Researcher: The binder covers a patch of strands and neighbouring loops, edged by helices, on a phage tail protein from Burkholderiaceae.

The target: MTDTKAEITKRLAVLVGLEVSWVSHAGDMLTMQFGPQRRHTLRGREREDGAWALHVQCDWRIERDGRAASSREDLRGADEKAHDTATRLHGMLVGQGPIKVEKLSAYDTGGMVIVLSRGYRLEVVPDGIEDDEDWRFFAPGIDAAHLVIEGGKVAAESFD

The starting 64-residue minibinder: MELEYRVIAYDLDTNRLEKYRVTVPESKLKGKSKSERKKVLLEAVKKQYGEDLDIDYFYAKQIK

Predicted complex (target, then binder):
Amino acid sequence: MTDTKAEITKRLAVLVGLEVSWVSHAGDMLTMQFGPQRRHTLRGREREDGAWALHVQCDWRIERDGRAASSREDLRGADEKAHDTATRLHGMLVGQGPIKVEKLSAYDTGGMVIVLSRGYRLEVVPDGIEDDEDWRFFAPGIDAAHLVIEGGKVAAESFD
Amino acid sequence: MELEYRVIAYDLDTNRLEKYRVTVPESKLKGKSKSERKKVLLEAVKKQYGEDLDIDYFYAKQIK
């Protein structure tokens, strides 16, 4: 009985006003972090993570001023290509001064749009494949359920 | 029966997040605790991608 649009809106509302603080990848999965990077220890090693993280396994695109800047295809193929794409995006969204989340919009189909300052816009579109993860949202280092979108809907694991 | 998993883990040598796709027999997971399942999935990753991997499990999702 979960309202997909409402739940996404509720969970991601914390992003409004936060800065994009990291952009990276794992294979063809886009990763983004928001809020100040904080040091913490994981298994005796120091790590830095933002307050919130987004992992995107489905279709996405980033525009600036309505013009295409990047999309999912830029992470496909060789890992070096994906790494170069992530490095470029990090430079654009983090390295050129503050980029803040201005607005979030969600869809009943499990997608969402993050409107960023300086004319940037991220759109995430679920692949909608049953039992397949589209994207997730969580607080690194916090023992709380990740919001998981699966088949374009909020997965049960989102509620622990 | 064979189950397929997407495993997300940190590579401790590169300090990068990595995505792995592995299969494991259901029998290796049946009746196992969360900690034991994690170990099974990590060993499956090493068997397929390299026994020398130094990785730290983050999360996994069954695909099939």

Modeller: All structures and outcomes here are computed predictions, unconfirmed by experiment.

Researcher: Binder Y10, in the first strand, rests against target L42 and R47. Does Y to R at position 10 gain or lose affinity?

Modeller: It gains predicted affinity and is carried forward. R10 forms a salt bridge with target D49 and a hydrogen bond to E48's backbone, which probably outweigh repulsion from R47. Elsewhere, binder K34 gains a salt bridge with target D143.

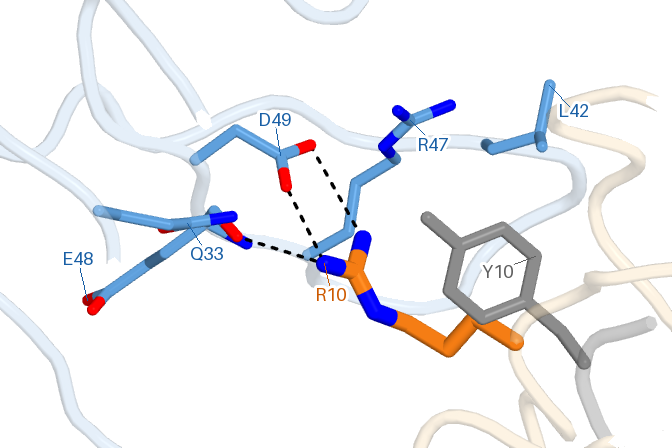
Y to R at position 10, old side chain gray and new orange, with target L42, R47, E48 and D49 in blue. Only one of the repeated predictions is pictured each time, with dashes for its possible hydrogen bonds; the text counts only contacts that most of the models share.

Researcher: Binder Y57, in the third strand, has no stable target contact. Which way would binding move with Y to H at position 57?

Modeller: Sharply downward, the prediction says. H57 makes no lasting contact either, but salt bridges to target R43, R45 and D143 disappear. Tyrosine may support the binder's own fold.

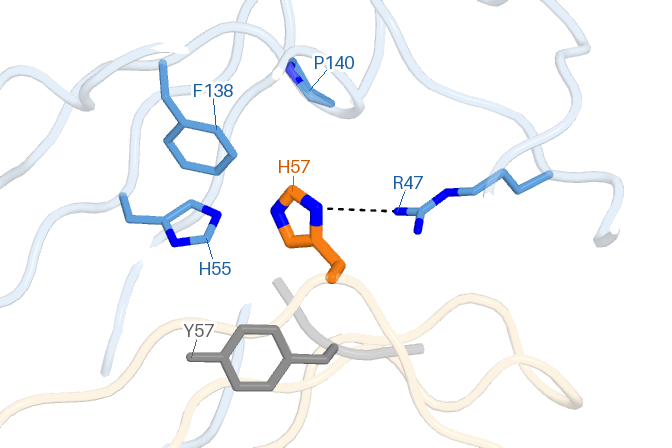
Y to H at position 57, with target R47, H55, F138 and P140.

Researcher: In the first strand, binder R6 hydrogen-bonds to target Q57, and I8 lies against target M29. Is R to K at position 6 with I to L at position 8 a gain, a loss or neutral?

Modeller: A large predicted loss. L8 still meets M29, while K6 only grazes Q57. The missing hydrogen bond may matter, but neither substitution is isolated.

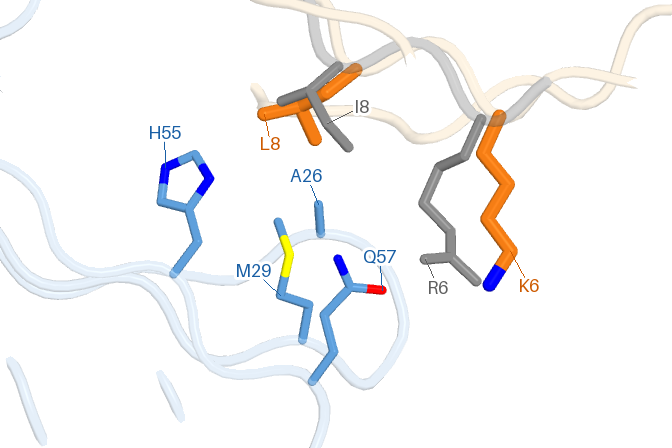
R to K at position 6 and I to L at position 8, with target M29 and Q57.

Researcher: Binder loop residue L12 touches target L42 and R45, with a backbone hydrogen bond to R45. How does affinity respond to L to Y at position 12, plus Y to H at the noncontacting position 57?

Modeller: Predicted affinity falls steeply, and the variant cannot be placed reliably. H57 is damaging alone, so the part played by Y12 is unclear.

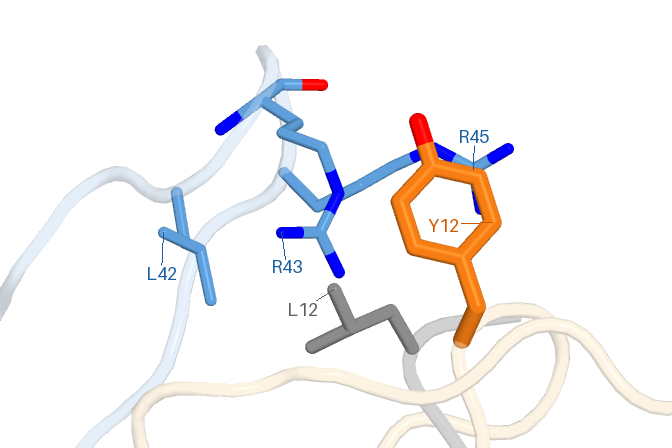
L to Y at position 12, overlaid on the earlier pose, with target L42, R43 and R45.

Researcher: Binder R16, in the second strand, pairs with target D79 and hydrogen-bonds to H25 and H83. Where would R to S at position 16 take binding?

Modeller: Far lower, as modelled. Serine holds no steady contact, presumably lacking both the reach and the charge.

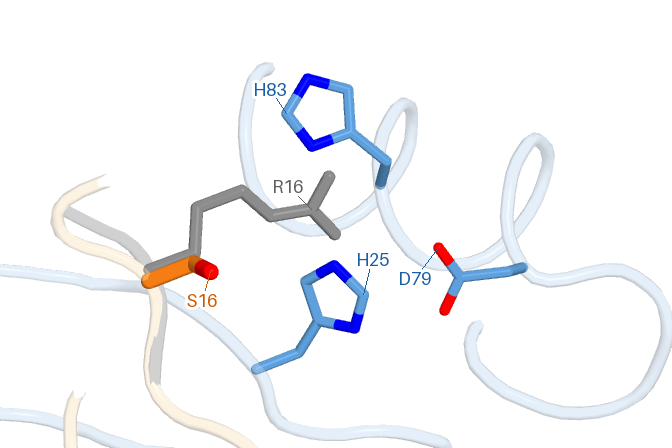
R to S at position 16, with target H25, D79 and H83.

Researcher: Binder Y59, in the third strand, hydrogen-bonds to target H55 and nestles against R136, F138 and H146. How would you label Y to W at position 59?

Modeller: A large computed loss. Tryptophan keeps only the R136 contact, suggesting that its double ring fits this site poorly.

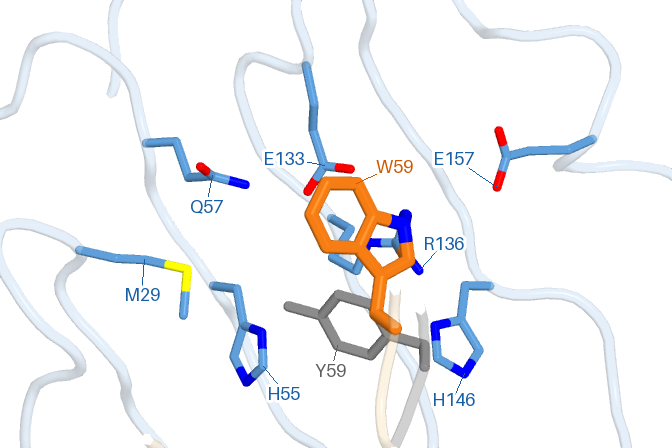
Y to W at position 59, with target H55, R136 and H146.

Researcher: Binder L12 meets target L42 and R45, while R16 engages target H25, D79 and H83. Does L to Y at position 12 with R to T at position 16 gain or lose affinity?

Modeller: It loses heavily in the prediction, with no trustworthy pose. Threonine probably shares serine's shortcomings, though either substitution could be responsible.

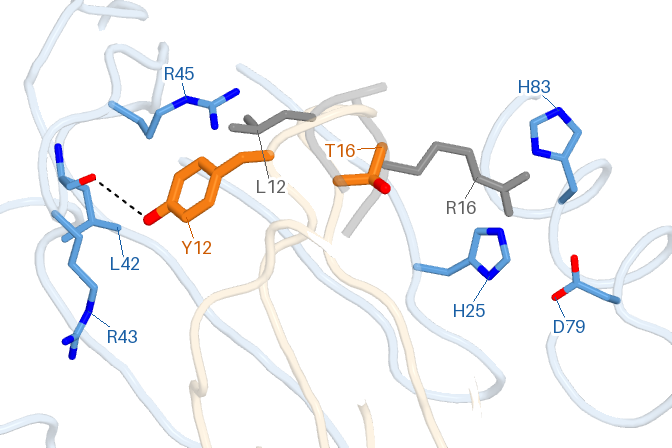
L to Y at position 12 and R to T at position 16, with target R45, D79 and H83.

Researcher: Binder L17, in the second strand, covers target A26. Suppose the best design so far acquires L to G at position 17?

Modeller: Binding is expected to drop sharply, and no dependable pose emerges. Glycine removes a hydrophobic side chain and may also loosen the strand.

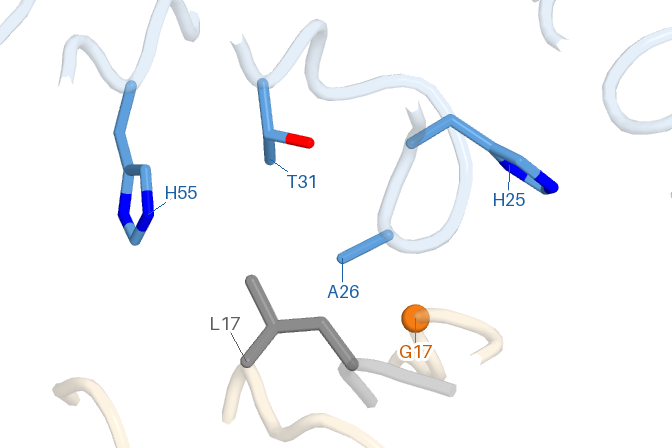
L to G at position 17, with target A26 and T31.

Researcher: How would you class R to Y at position 16, replacing the arginine that reaches target H25, D79 and H83?

Modeller: As a large predicted loss. Tyrosine still leans on H83 but lacks the salt bridge and hydrogen bonds, so packing alone seems insufficient.

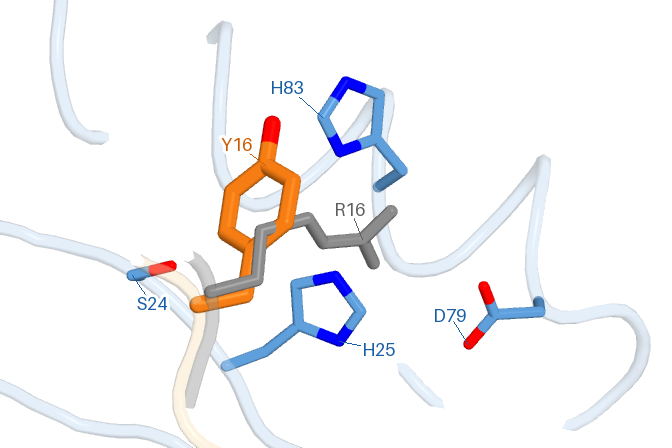
R to Y at position 16, with target H25, D79 and H83.

Researcher: Binder R6 hydrogen-bonds to target Q57, and Y59 to target H55. Does R to Q at position 6 with Y to H at position 59 raise or lower affinity?

Modeller: It raises predicted affinity, and both substitutions join R10 in the best design so far. Both hydrogen bonds survive, and H59 still fits against target R136, F138 and H146. Smaller polar side chains may suit these sites, but the contacts do not explain the gain or show which substitution supplies it.

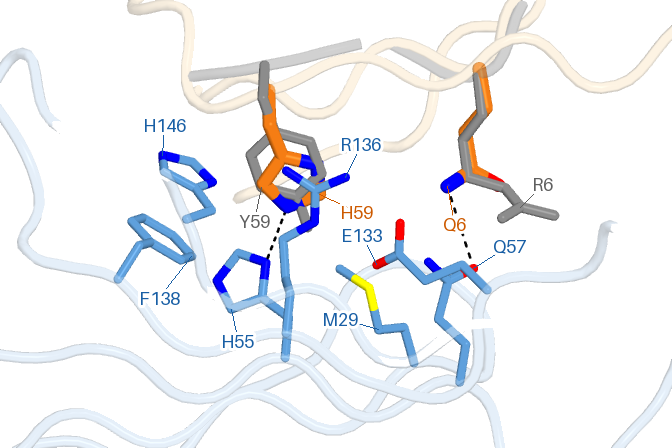
R to Q at position 6 and Y to H at position 59, with target H55, Q57, R136, F138 and H146.

Researcher: Binder L12 holds target R45, and second-strand E18 just brushes target A26. Which way would binding go with L to Y at position 12 and E to A at position 18?

Modeller: Steeply down, by the prediction. The placement is too uncertain for contacts to reveal why.

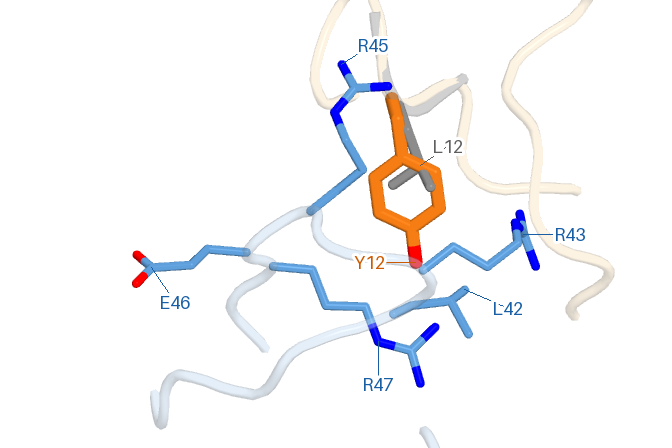
L to Y at position 12, overlaid on the earlier pose, with target L42, R45 and R47.

Researcher: Binder S35, in the helix, has no regular target partner. Third-strand D56 touches target L42 and pairs with R47, though near the like-charged D49. What is the verdict on S to A at position 35 with D to V at position 56?

Modeller: A large modelled loss, without a reliable pose. Valine cannot form the salt bridge, a plausible cause, although A35 may contribute.

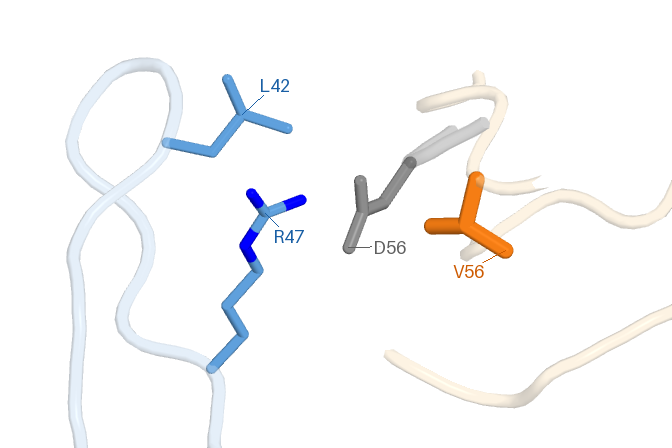
D to V at position 56, overlaid on the earlier pose, with target L42 and R47.

Researcher: Binder L12 sits against target R45, while second-strand N15 now lacks a steady partner. Does L to Y at position 12 with N to R at position 15 gain or lose affinity?

Modeller: It loses much predicted affinity. Y12 touches R45 without the backbone hydrogen bond, R15 finds no stable partner, and binder D13 loses its salt bridge to R45. The loop may have shifted.

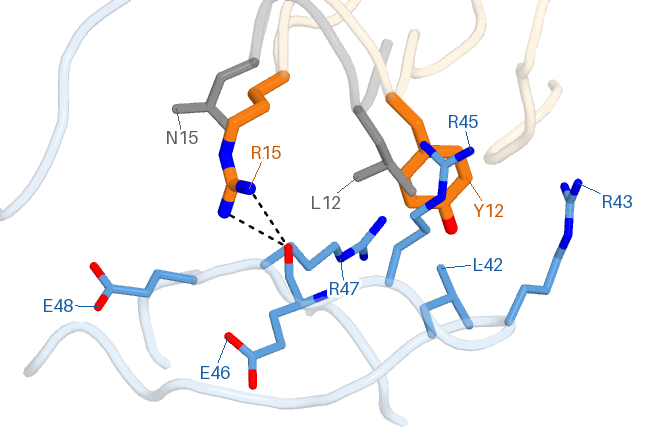
L to Y at position 12 and N to R at position 15, with target R45, R47 and E48.

Researcher: And where would binding move with L to Y at position 12 alone, at that same contact with target R45?

Modeller: Far downward in the prediction. Tyrosine lies against target R45 and R47, but the backbone hydrogen bond is again absent. This substitution is harmful by itself, perhaps because the ring displaces the loop.

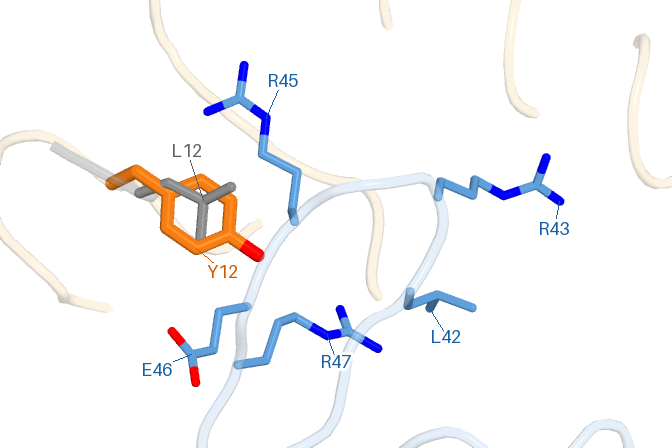
L to Y at position 12, with target L42, R45 and R47.

Researcher: Binder K61, in the third strand, touches target E133 and pairs with E150 and E157, while binder Y57 has no steady contact. How would you label Y to H at position 57 with K to R at position 61?

Modeller: A large predicted loss, with no convincing placement. Given its earlier effect, H57 could account for this without R61.

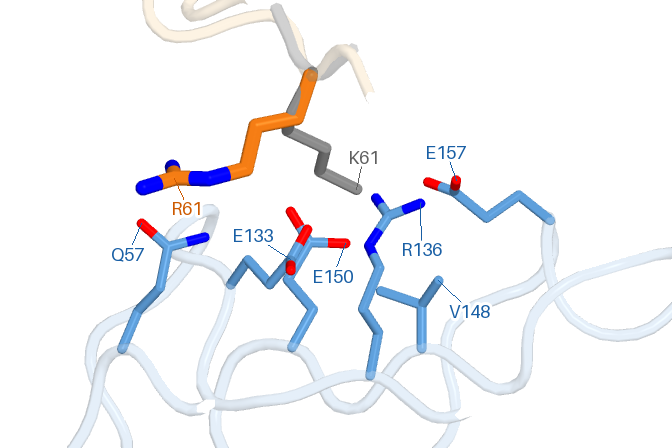
K to R at position 61, overlaid on the earlier pose, with target E133, E150 and E157.

Researcher: Binder R10 engages target R47, E48 and D49, and K61 meets those glutamates. What happens to affinity with R to Q at position 10 and K to R at position 61?

Modeller: Computed affinity falls. Q10 hydrogen-bonds to target R47 but gives up E48 and D49. R61 pairs with target E133 and E150, loses E157 and approaches the positive R136. Either substitution could worsen the charge match.

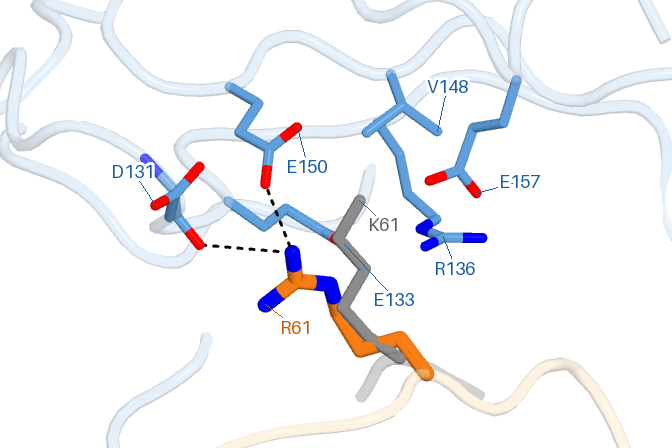
K to R at position 61, with target E133, R136, E150 and E157.

Researcher: Neither Y57 nor Q62, in the binder's third strand, consistently touches the target. Which way would Y to H at position 57 with Q to P at position 62 move binding?

Modeller: Sharply downward, as predicted, leaving the pose unresolved. H57 may suffice, though proline can also disrupt a strand.

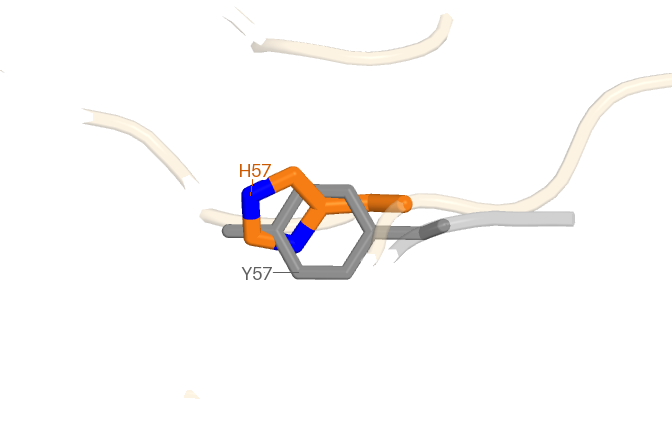
Y to H at position 57, overlaid on the earlier pose, with no target residue near enough to draw.

Researcher: Binder D56 pairs with target R47, and F58 rests on target F138. Gain, loss or neutral for D to E at position 56 with F to E at position 58?

Modeller: A predicted loss. E56 keeps only target L42, while E58 takes over the R47 salt bridge and leaves F138. Binder K61 trades target E150 and E157 for D132. Lost aromatic packing may contribute, but the effects cannot be separated.

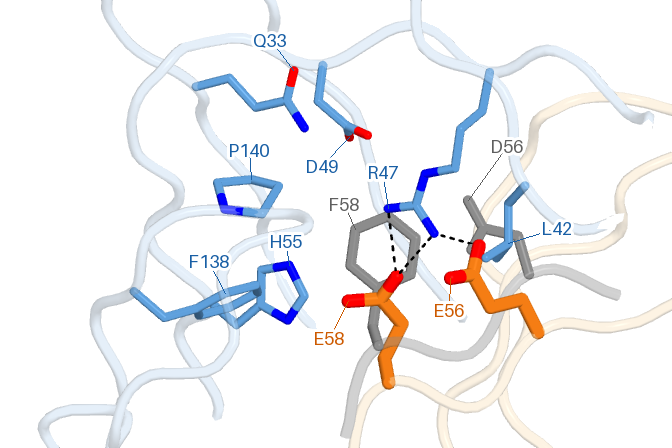
D to E at position 56 and F to E at position 58, with target L42, R47 and F138.

Researcher: Which design is best overall?

Modeller: The one combining Y to R at position 10, R to Q at position 6 and Y to H at position 59. It is predicted to bind better than the start, with a confidently modelled interface.

Its sequence: MELEYQVIARDLDTNRLEKYRVTVPESKLKGKSKSERKKVLLEAVKKQYGEDLDIDYFHAKQIK

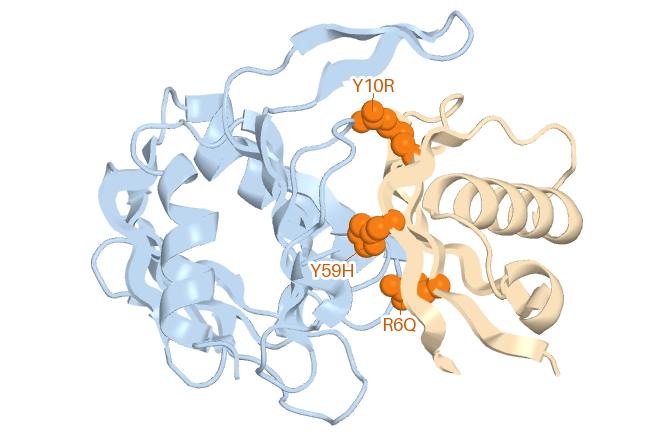
The final complex, target pale blue and binder pale orange, with the substituted side chains as orange spheres.

Researcher: So what does this target want from a binder?

Modeller: The predictions favor matched charges: binder R10 for target D49, R16 for target D79, K61 for target E150 and E157, and aspartates at 13, 54 and 56 for the target's R43, R45 and R47. They also favor hydrogen-bonding side chains at 6 and 59, facing target Q57 and H55, with glutamine and histidine the best pair tried. Hydrophobic packing comes from binder I8, L17 and F58 against target M29, A26 and F138 respectively, while binder L12 keeps its backbone bonded to target R45.

They argue against tyrosine at 12, tryptophan at 59, glycine at 17 and uncharged replacements at 16. They also favor keeping binder Y57 over histidine, since a residue with no steady target contact can still matter to the interface.